# Residue replacements in a minibinder against a BsuPI-related putative proteinase inhibitor

The target was a BsuPI-related putative proteinase inhibitor from Bacillaceae.

Target sequence: MKHLGLLLLLFLATACGSTQMNEDDSSKEGETAMGNGWELSAEIDEREETVDWSLTLQNTGEEALRLFFRTSQQVEVVVTAEDGEELYRYSEGMMFTQVLTEKVIQGNESHTWEGNIEKRKLDSGENKVRLSVTASEVNDEAVQEEEMTIYKTVAIE

Starting binder sequence: LKEGIHLIAIAYDRKEDKIEALDLPYFSERSLEKVAEKFGFDIEELEDVVDNIEDVSTIENEDVEMVLIRLN

Folding the sequences together gives this model.
Amino acid sequence: MKHLGLLLLLFLATACGSTQMNEDDSSKEGETAMGNGWELSAEIDEREETVDWSLTLQNTGEEALRLFFRTSQQVEVVVTAEDGEELYRYSEGMMFTQVLTEKVIQGNESHTWEGNIEKRKLDSGENKVRLSVTASEVNDEAVQEEEMTIYKTVAIE
Amino acid sequence: LKEGIHLIAIAYDRKEDKIEALDLPYFSERSLEKVAEKFGFDIEELEDVVDNIEDVSTIENEDVEMVLIRLN
Repeated sequence: MKHLGLLLLLFLATACGSTQMNEDDSSKEGETAMGNGWELSAEIDEREETVDWSLTLQNTGEEALRLFFRTSQQVEVVVTAEDGEELYRYSEGMMFTQVLTEKVIQGNESHTWEGNIEKRKLDSGENKVRLSVTASEVNDEAVQEEEMTIYKTVAIE
Repeated sequence: LKEGIHLIAIAYDRKEDKIEALDLPYFSERSLEKVAEKFGFDIEELEDVVDNIEDVSTIENEDVEMVLIRLN
């Protein structure tokens, strides 16, 4: 039925439009995420017993970059299996001070967060890694978590 | 223990006469151990309070009064 097929295509096109946003998102293992005056990048390094991660925020402008956090937590890292099971979360079991904090990155400078994940917590095979800066504001403008998020894939034997 | 709930803990230390506010974005068994050790609570009593929390709960001992607030 041409009319039913056309309606399904329009519905799929609407879903594809939303999916296109997700497909153009860092979920494609993008090298960087970008905002006004900043660039975020991540590295994953597989070691013998751990997977080491780093998350670098580069101030790409001349003026200071001010990050505001609602707590002392500044990063979140979540690893999921292919089936969507959460295998690791950085904040799991942690306590943060409930205090507004500010981080200032001077013009053309950067800051790097880093940590490690025990391989035995991960699946053999493909693991999806979501790395985020947990800032609520950048230069007095609200940011959404997805704006400061990088996705990576790591395959573990 | 129901893991992964987001709690805020507000603790009053009677000896120091001070309030400390903590964010626990992903409460787990490790959270139980850390909170119990930090404030001197019986771990089984704390676990029962967290397992039964709806919006707000309290727990105290001789030295500390603590309010737990569930955000999710």

All structures and binding effects here were computed rather than measured, and would need experimental confirmation.

## R30N and K38S

Both replacements fell in the binder's first helix, where Arg30 formed a salt bridge with the target's Glu92, close to its like-charged Lys121, and Lys38 packed against its Met95. When R30N and K38S were introduced, the predicted complex was far weaker. No reliable binding pose emerged. Shorter, neutral side chains may have given up both the charge pair and the packing, though neither replacement could be blamed individually. The starting design remained the parent.

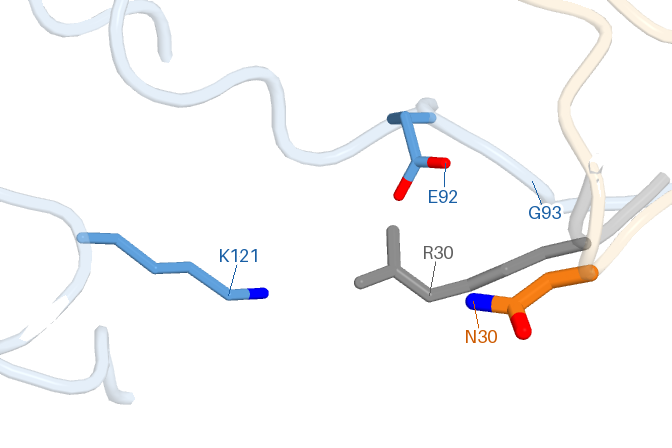
R30N near the target's Glu92, Gly93 and Lys121, with the old side chain in gray, the new one in orange and target residues in blue. Dashes in these pictures mark polar contacts in a single prediction; the text goes by what most predictions agree on, which may be fewer bonds.

## L24H and P25T

Leu24, in the binder's second strand, lay against the target's Met95, and Pro25, in the following loop, against its Phe96. With L24H and P25T, the binder likely ranked far below the parent and could not be placed with confidence. Putting polar side chains against two hydrophobic partners may have been costly, as may losing proline's rigidity.

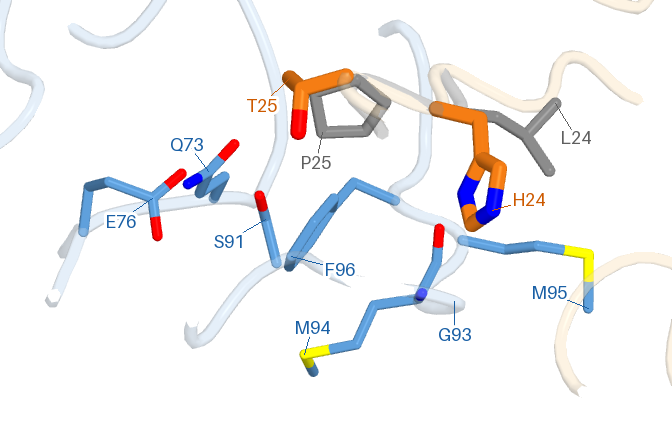
L24H and P25T laid onto the parent's pose, near target residues including Met95 and Phe96.

## Y26F

The binder's loop residue Tyr26 packed against the target's Arg89 and Glu92 and made a backbone hydrogen bond with its Gly93. For the Y26F variant, predicted affinity improved. Phe26 kept all these contacts, so they did not explain the gain. Perhaps the ring did the useful packing, while the hydroxyl cost something to strip of water. This variant became the parent.

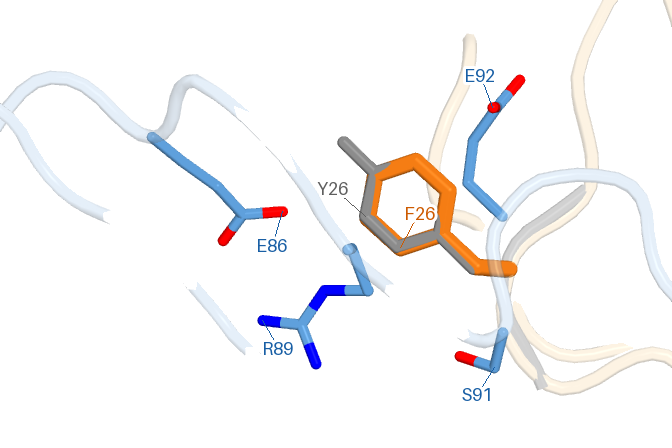
Y26F beside the target's Glu86, Arg89, Ser91 and Glu92.

## I8H and K38Q

Ile8, in the binder's first strand, only grazed the target's Gln98, while Lys38 rested on its Met95. The modelled interface after I8H and K38Q was plausibly much less stable, with no dependable pose. Histidine may have disturbed the binder's own sheet, or glutamine may have covered the methionine less well than lysine's long hydrocarbon stem.

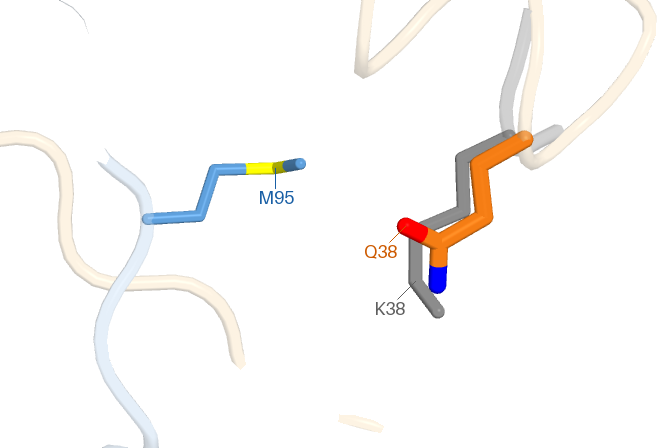
K38Q laid onto the parent's pose, beside the target's Met95.

## I8H and A21G

This variant paired the replacement of Ile8, at the fringe of the target's Gln98, with one in the binder's second strand, where Ala21 packed on Gln98 and shared a backbone hydrogen bond with it. Think of I8H with A21G as a large predicted downgrade to binding. The binder again had no convincing placement. Both variants containing His8 had fared badly, which cast suspicion on it without isolating it.

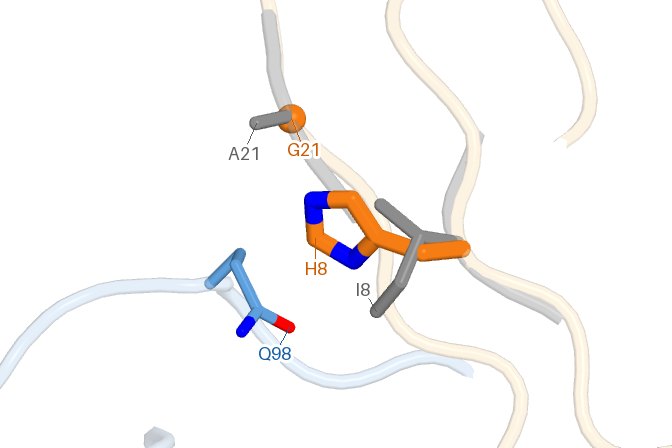
I8H and A21G laid onto the parent's pose, near the target's Gln98.

## L22F and K34N

Leu22, in the binder's second strand, brushed the target's Met95, Phe96 and Gln98. Lys34, in the first helix, hydrogen-bonded to the backbone of the target's Gly93 and packed on its Met95. The complex formed with L22F and K34N was predicted to be tighter than the parent's.

Phe22 now packed against Met95, while Asn34 kept only the hydrogen bond. Elsewhere, the binder's Asp23 stopped packing on the target's Phe96, and its Arg30 no longer sat near the target's Lys121. An aromatic ring suits methionine's polarizable sulfur, and reduced repulsion may also have helped, but the credit belonged to the pair. Both were carried forward.

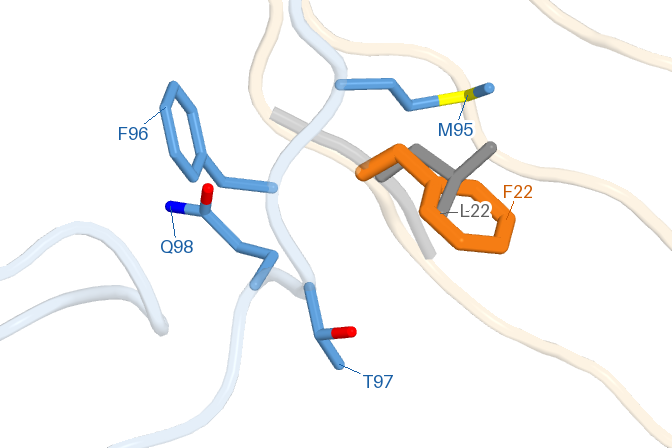
L22F beside the target's Met95, Phe96, Thr97 and Gln98.

## A21G and L71Q

The binder's Ala21 still met the target's Gln98 through both backbone and side chain, whereas its Leu71, in a loop near the chain's end, had no lasting target contact. When A21G and L71Q were introduced, the computed complex was tighter.

Gly21 kept the backbone hydrogen bond but lost the packing, and Gln71 made no lasting contact either, leaving the gain unexplained by these contacts. Glycine was evidently tolerable in this setting, which added to the suspicion that His8 had caused the earlier loss. This variant became the parent.

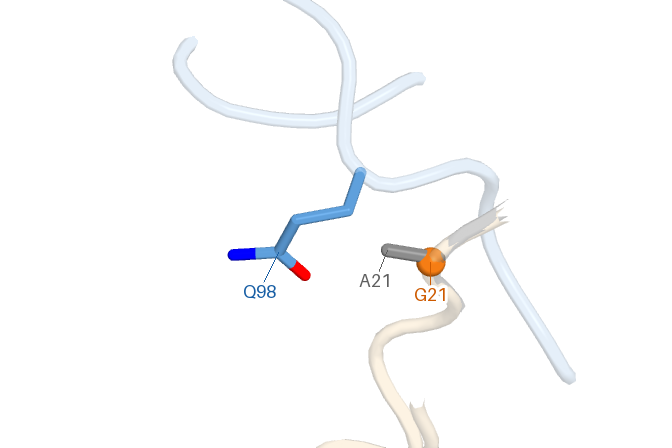
A21G beside the target's Gln98.

## D23I and F26K

Asp23, in the binder's second strand, now packed on the target's Thr71 and Gln98 and made a backbone hydrogen bond with its Phe96. The binder's Phe26 lay against the target's Arg89 and Glu92. With D23I and F26K, the binder likely ranked far below the parent.

Ile23 lost the Thr71 contact. Lys26 kept the old contacts and added a salt bridge with the target's Glu86. Meanwhile, the binder's Ser28 lost its hydrogen bond to Glu92, and the binder's Glu3 came close to that same negative charge. The new salt bridge apparently could not offset these changes.

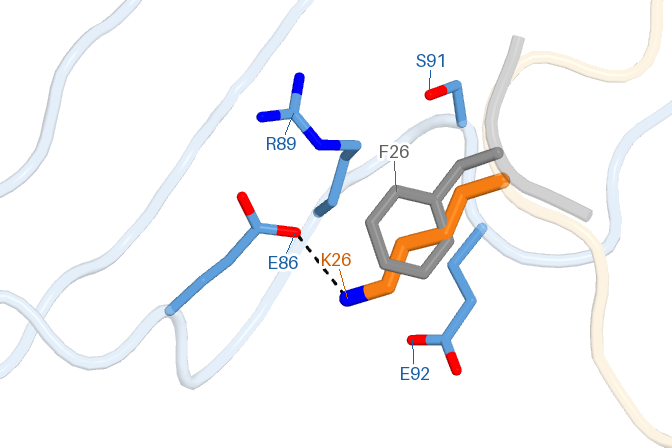
F26K beside the target's Glu86, Arg89, Ser91 and Glu92.

## F26R

Here the binder's Phe26, with its ring on the target's Arg89 and Glu92, was replaced alone. For the F26R variant, predicted affinity declined sharply. Arg26 kept the packing and the backbone hydrogen bond to the target's Gly93 and formed a salt bridge with its Glu86, while the binder's Ile8 gained contact with the target's Gln98. However, Arg26 also put a positive charge beside Arg89. Together with the lysine variant, this suggested that a neutral ring suited the site better than a cation.

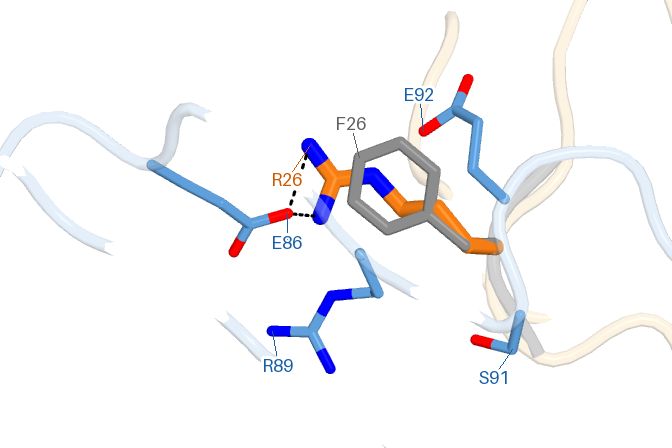
F26R beside the target's Glu86, Arg89, Ser91 and Glu92.

## D23P and F39Y

The binder's Asp23 contacted the target's Thr71 and Gln98 and bonded to the backbone of its Phe96, while Phe39, in the binder's first helix, just reached the target's Met95. The modelled interface after D23P and F39Y was plausibly far less stable, and no trustworthy pose was found. Proline lacks an amide hydrogen and fits poorly in strands, so it may have disrupted the backbone pairing, though Tyr39 could also have contributed.

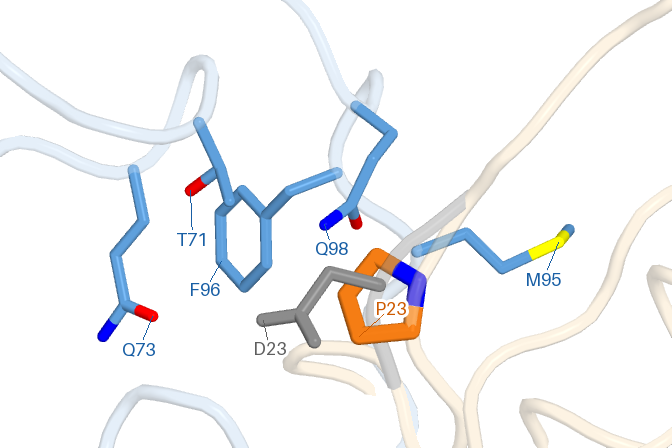
D23P laid onto the parent's pose, near target residues including Thr71, Phe96 and Gln98.

## F22S and R30K

In this parent, the binder's Phe22 packed on the target's Met95 and Thr97, and its Arg30 rested against the target's Gly93. Think of F22S with R30K as a major downgrade to predicted binding. The variant had no well-defined pose. Lysine preserved the charge at position 30, so trading a large ring for a small polar serine seemed the likelier cause.

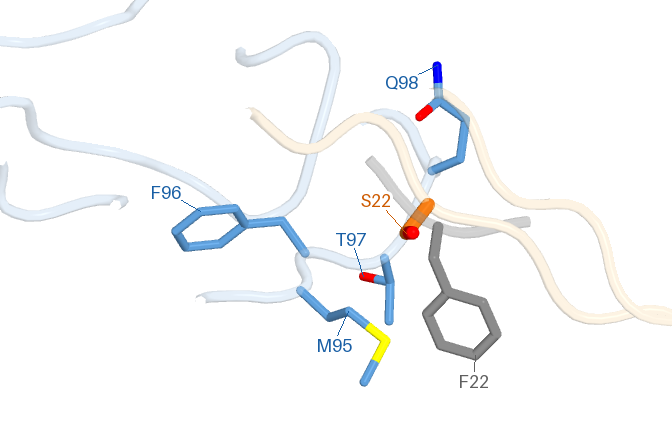
F22S laid onto the parent's pose, beside the target's Met95, Phe96, Thr97 and Gln98.

## F22L

This replacement returned the binder's Phe22, which spanned the target's Met95 and Thr97, to the starting leucine. The complex bearing F22L was predicted to be far looser than the parent's, and its geometry was uncertain. As a lone change, it showed that this parent depended on phenylalanine, probably for its broad, flat surface. Leucine had supported a pose in the starting design, so the dependence may have reflected the other replacements acquired since.

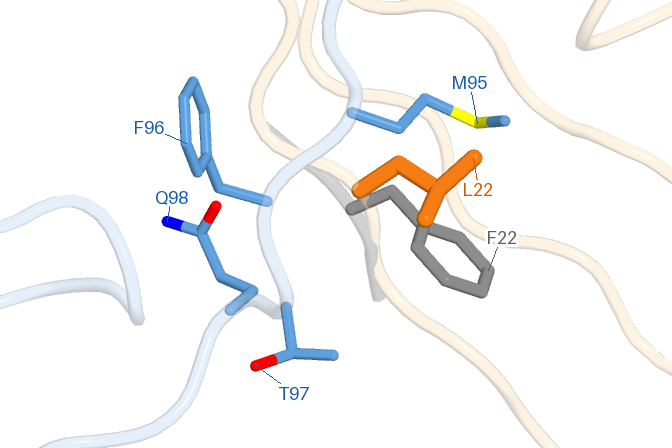
F22L laid onto the parent's pose, beside the target's Met95, Phe96, Thr97 and Gln98.

## F22L and L24F

The binder's Phe22 and Leu24 both touched the target's Met95, with Phe22 also reaching Thr97. When F22L and L24F swapped these side chains, the predicted complex was much weaker.

Both new residues packed on Met95, but position 22 lost Thr97 and the binder's Val35 lost Met95. The binder's Ser28 and Ser31 gained hydrogen bonds to the backbone of the target's Gly93, while its Glu3 approached the target's like-charged Glu92. A ring two positions along apparently could not substitute for Phe22.

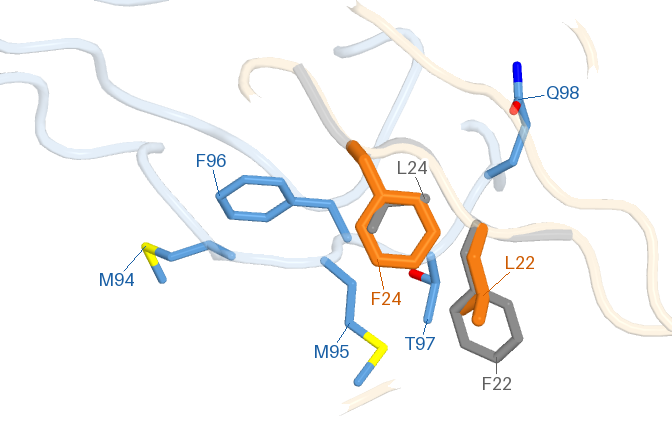
F22L and L24F along the target's Met94 to Gln98.

## A9V and F22L

Ala9, in the binder's first strand, had no persistent target contact, while Phe22 lay across the target's Met95 and Thr97. With A9V and F22L, the binder likely ranked far below the parent. Val9 made no persistent contact either, and Leu22 only skimmed the target from Met95 to Gln98. Extra bulk at position 9 did not seem to make up for the missing ring.

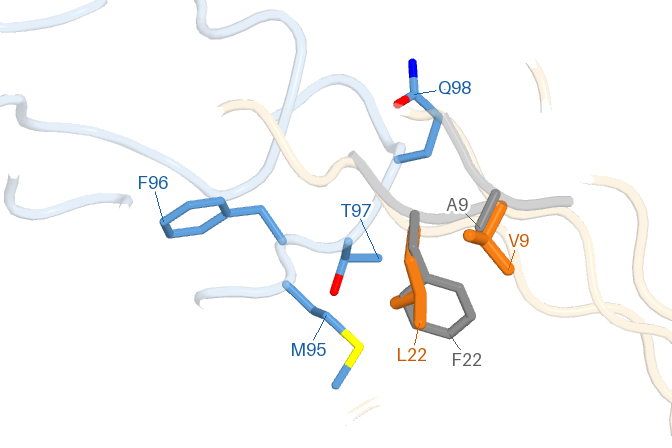
A9V and F22L, with the target's Met95, Phe96, Thr97 and Gln98.

## F22M and K38G

The binder's Phe22 and Lys38 met the target's Met95 from the strand and the helix, respectively. For the variant with F22M and K38G, computed affinity fell steeply, and no reliable pose remained. Flexible methionine may have been a poor stand-in for the ring, while glycine removed the other side chain and may have loosened the helix.

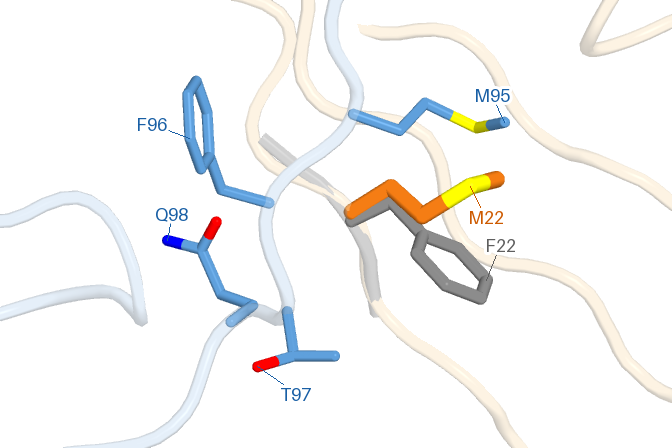
F22M laid onto the parent's pose, beside the target's Met95, Phe96, Thr97 and Gln98.

## G21L and S28T

The binder's Gly21 made a backbone hydrogen bond with the target's Gln98, and its loop residue Ser28 packed on and hydrogen-bonded to the target's Glu92. The modelled interface after G21L and S28T was plausibly much less stable.

Leu21 added packing on Gln98, but Thr28 lost the hydrogen bond despite retaining a hydroxyl. The binder's Pro25 also lost contact with the target's Ser91, and its Val35 with the target's Met95. Added bulk at either position may have shifted the fit.

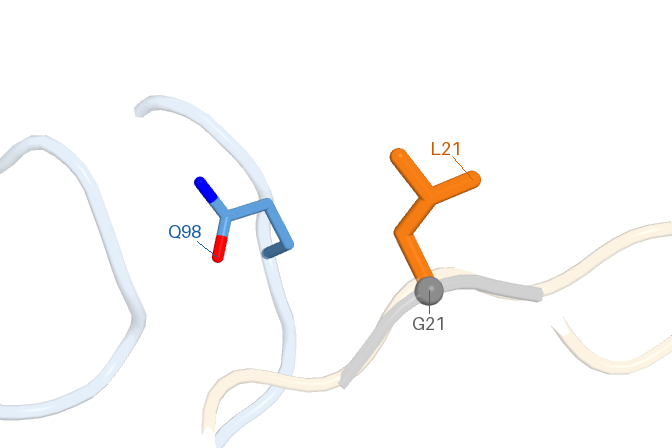
G21L beside the target's Gln98.

## S31D

Ser31, in the binder's first helix, made only glancing contact with the target's Gly93. Think of S31D as a large predicted downgrade to binding. The binder could no longer be placed with confidence. Aspartate may have been too large or too charged for a spot near the target's backbone and its acidic Glu92.

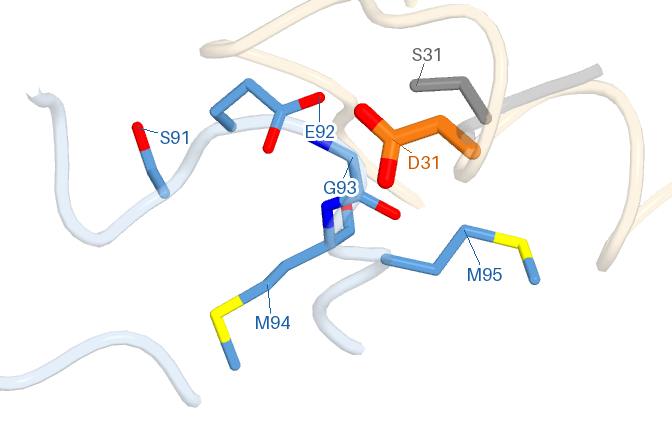
S31D laid onto the parent's pose, near the target's Ser91 to Met95.

## P25Y and S31Y

The binder's Pro25 packed against the target's Ser91 and Phe96, and its Ser31 sat at the edge of the target's Gly93. The complex bearing P25Y and S31Y was predicted to be far looser than the parent's, with no credible pose. Either tyrosine could have crowded the target's loop, and losing proline may have relaxed the binder's own.

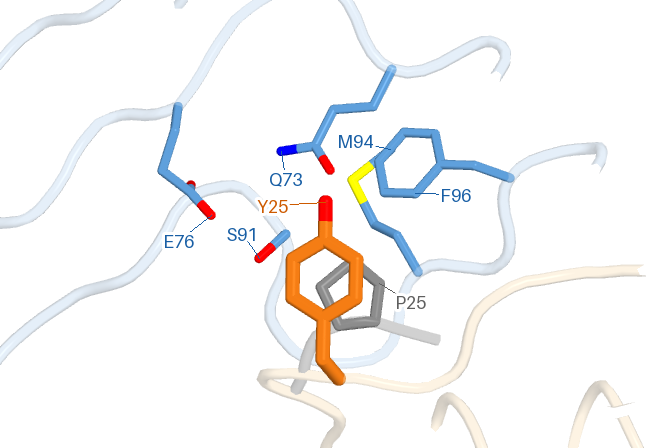
P25Y laid onto the parent's pose, near target residues including Ser91, Met94 and Phe96.

## F22H and S31E

The binder's Phe22 covered the target's Met95 and Thr97, while its Ser31 lightly touched the target's Gly93. When F22H and S31E were introduced, the predicted complex was far weaker and its pose unresolved. Histidine offered a smaller, more polar ring, and glutamate brought bulk and charge to position 31. Either could have accounted for the loss.

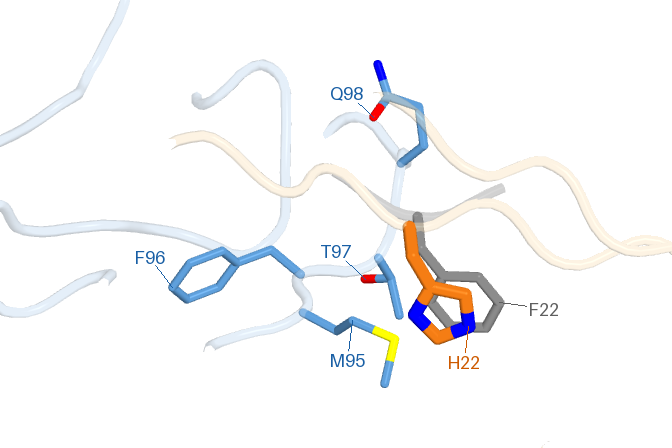
F22H laid onto the parent's pose, beside the target's Met95, Phe96, Thr97 and Gln98.

## What this target wants from a binder

The best design was the variant that added A21G and L71Q to Y26F, L22F and K34N. It was predicted to bind far better than the start, with a confidently modelled interface.

Final binder sequence: LKEGIHLIAIAYDRKEDKIEGFDLPFFSERSLENVAEKFGFDIEELEDVVDNIEDVSTIENEDVEMVLIRQN

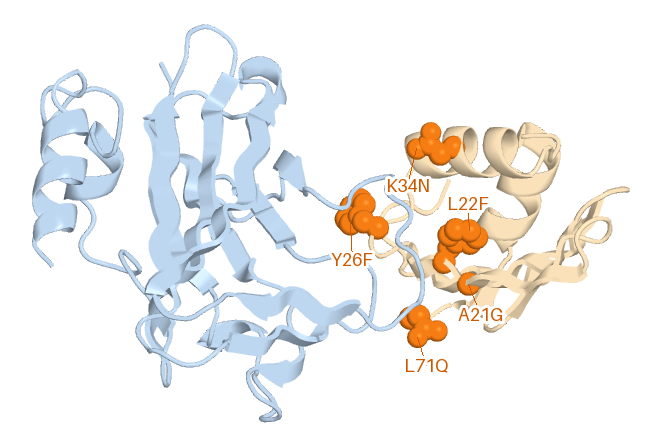
The final complex, with the target in pale blue, the binder in pale orange and side chains that differ from the start as orange spheres.

The predictions favored a binder that followed the target's loop from Ser91 to Gln98, with backbone hydrogen bonds from binder positions 21, 23 and 26 to the target's Gln98, Phe96 and Gly93. The target's Met95 was the hub of the packing, surrounded by the binder's Phe22, Leu24, Val35 and Lys38.

The clearest side-chain preferences in the binder were phenylalanine at 22, against the target's Met95 and Thr97, phenylalanine at 26, against its Arg89 and Glu92, and a small, neutral serine at 31. The best design also held glycine at 21, aspartate at 23, proline at 25, and hydrogen bonds from its Ser28 to the target's Glu92 and from its Asn34 to the target's Gly93, although no variant tested these individually.

The predictions disfavored giving up Phe22, placing a positive charge at 26 even for a salt bridge, and adding bulk or negative charge at 31. On the weaker evidence of paired replacements, they also argued against histidine at 8, proline at 23, polar residues at 24 and 25, and shortening Lys38.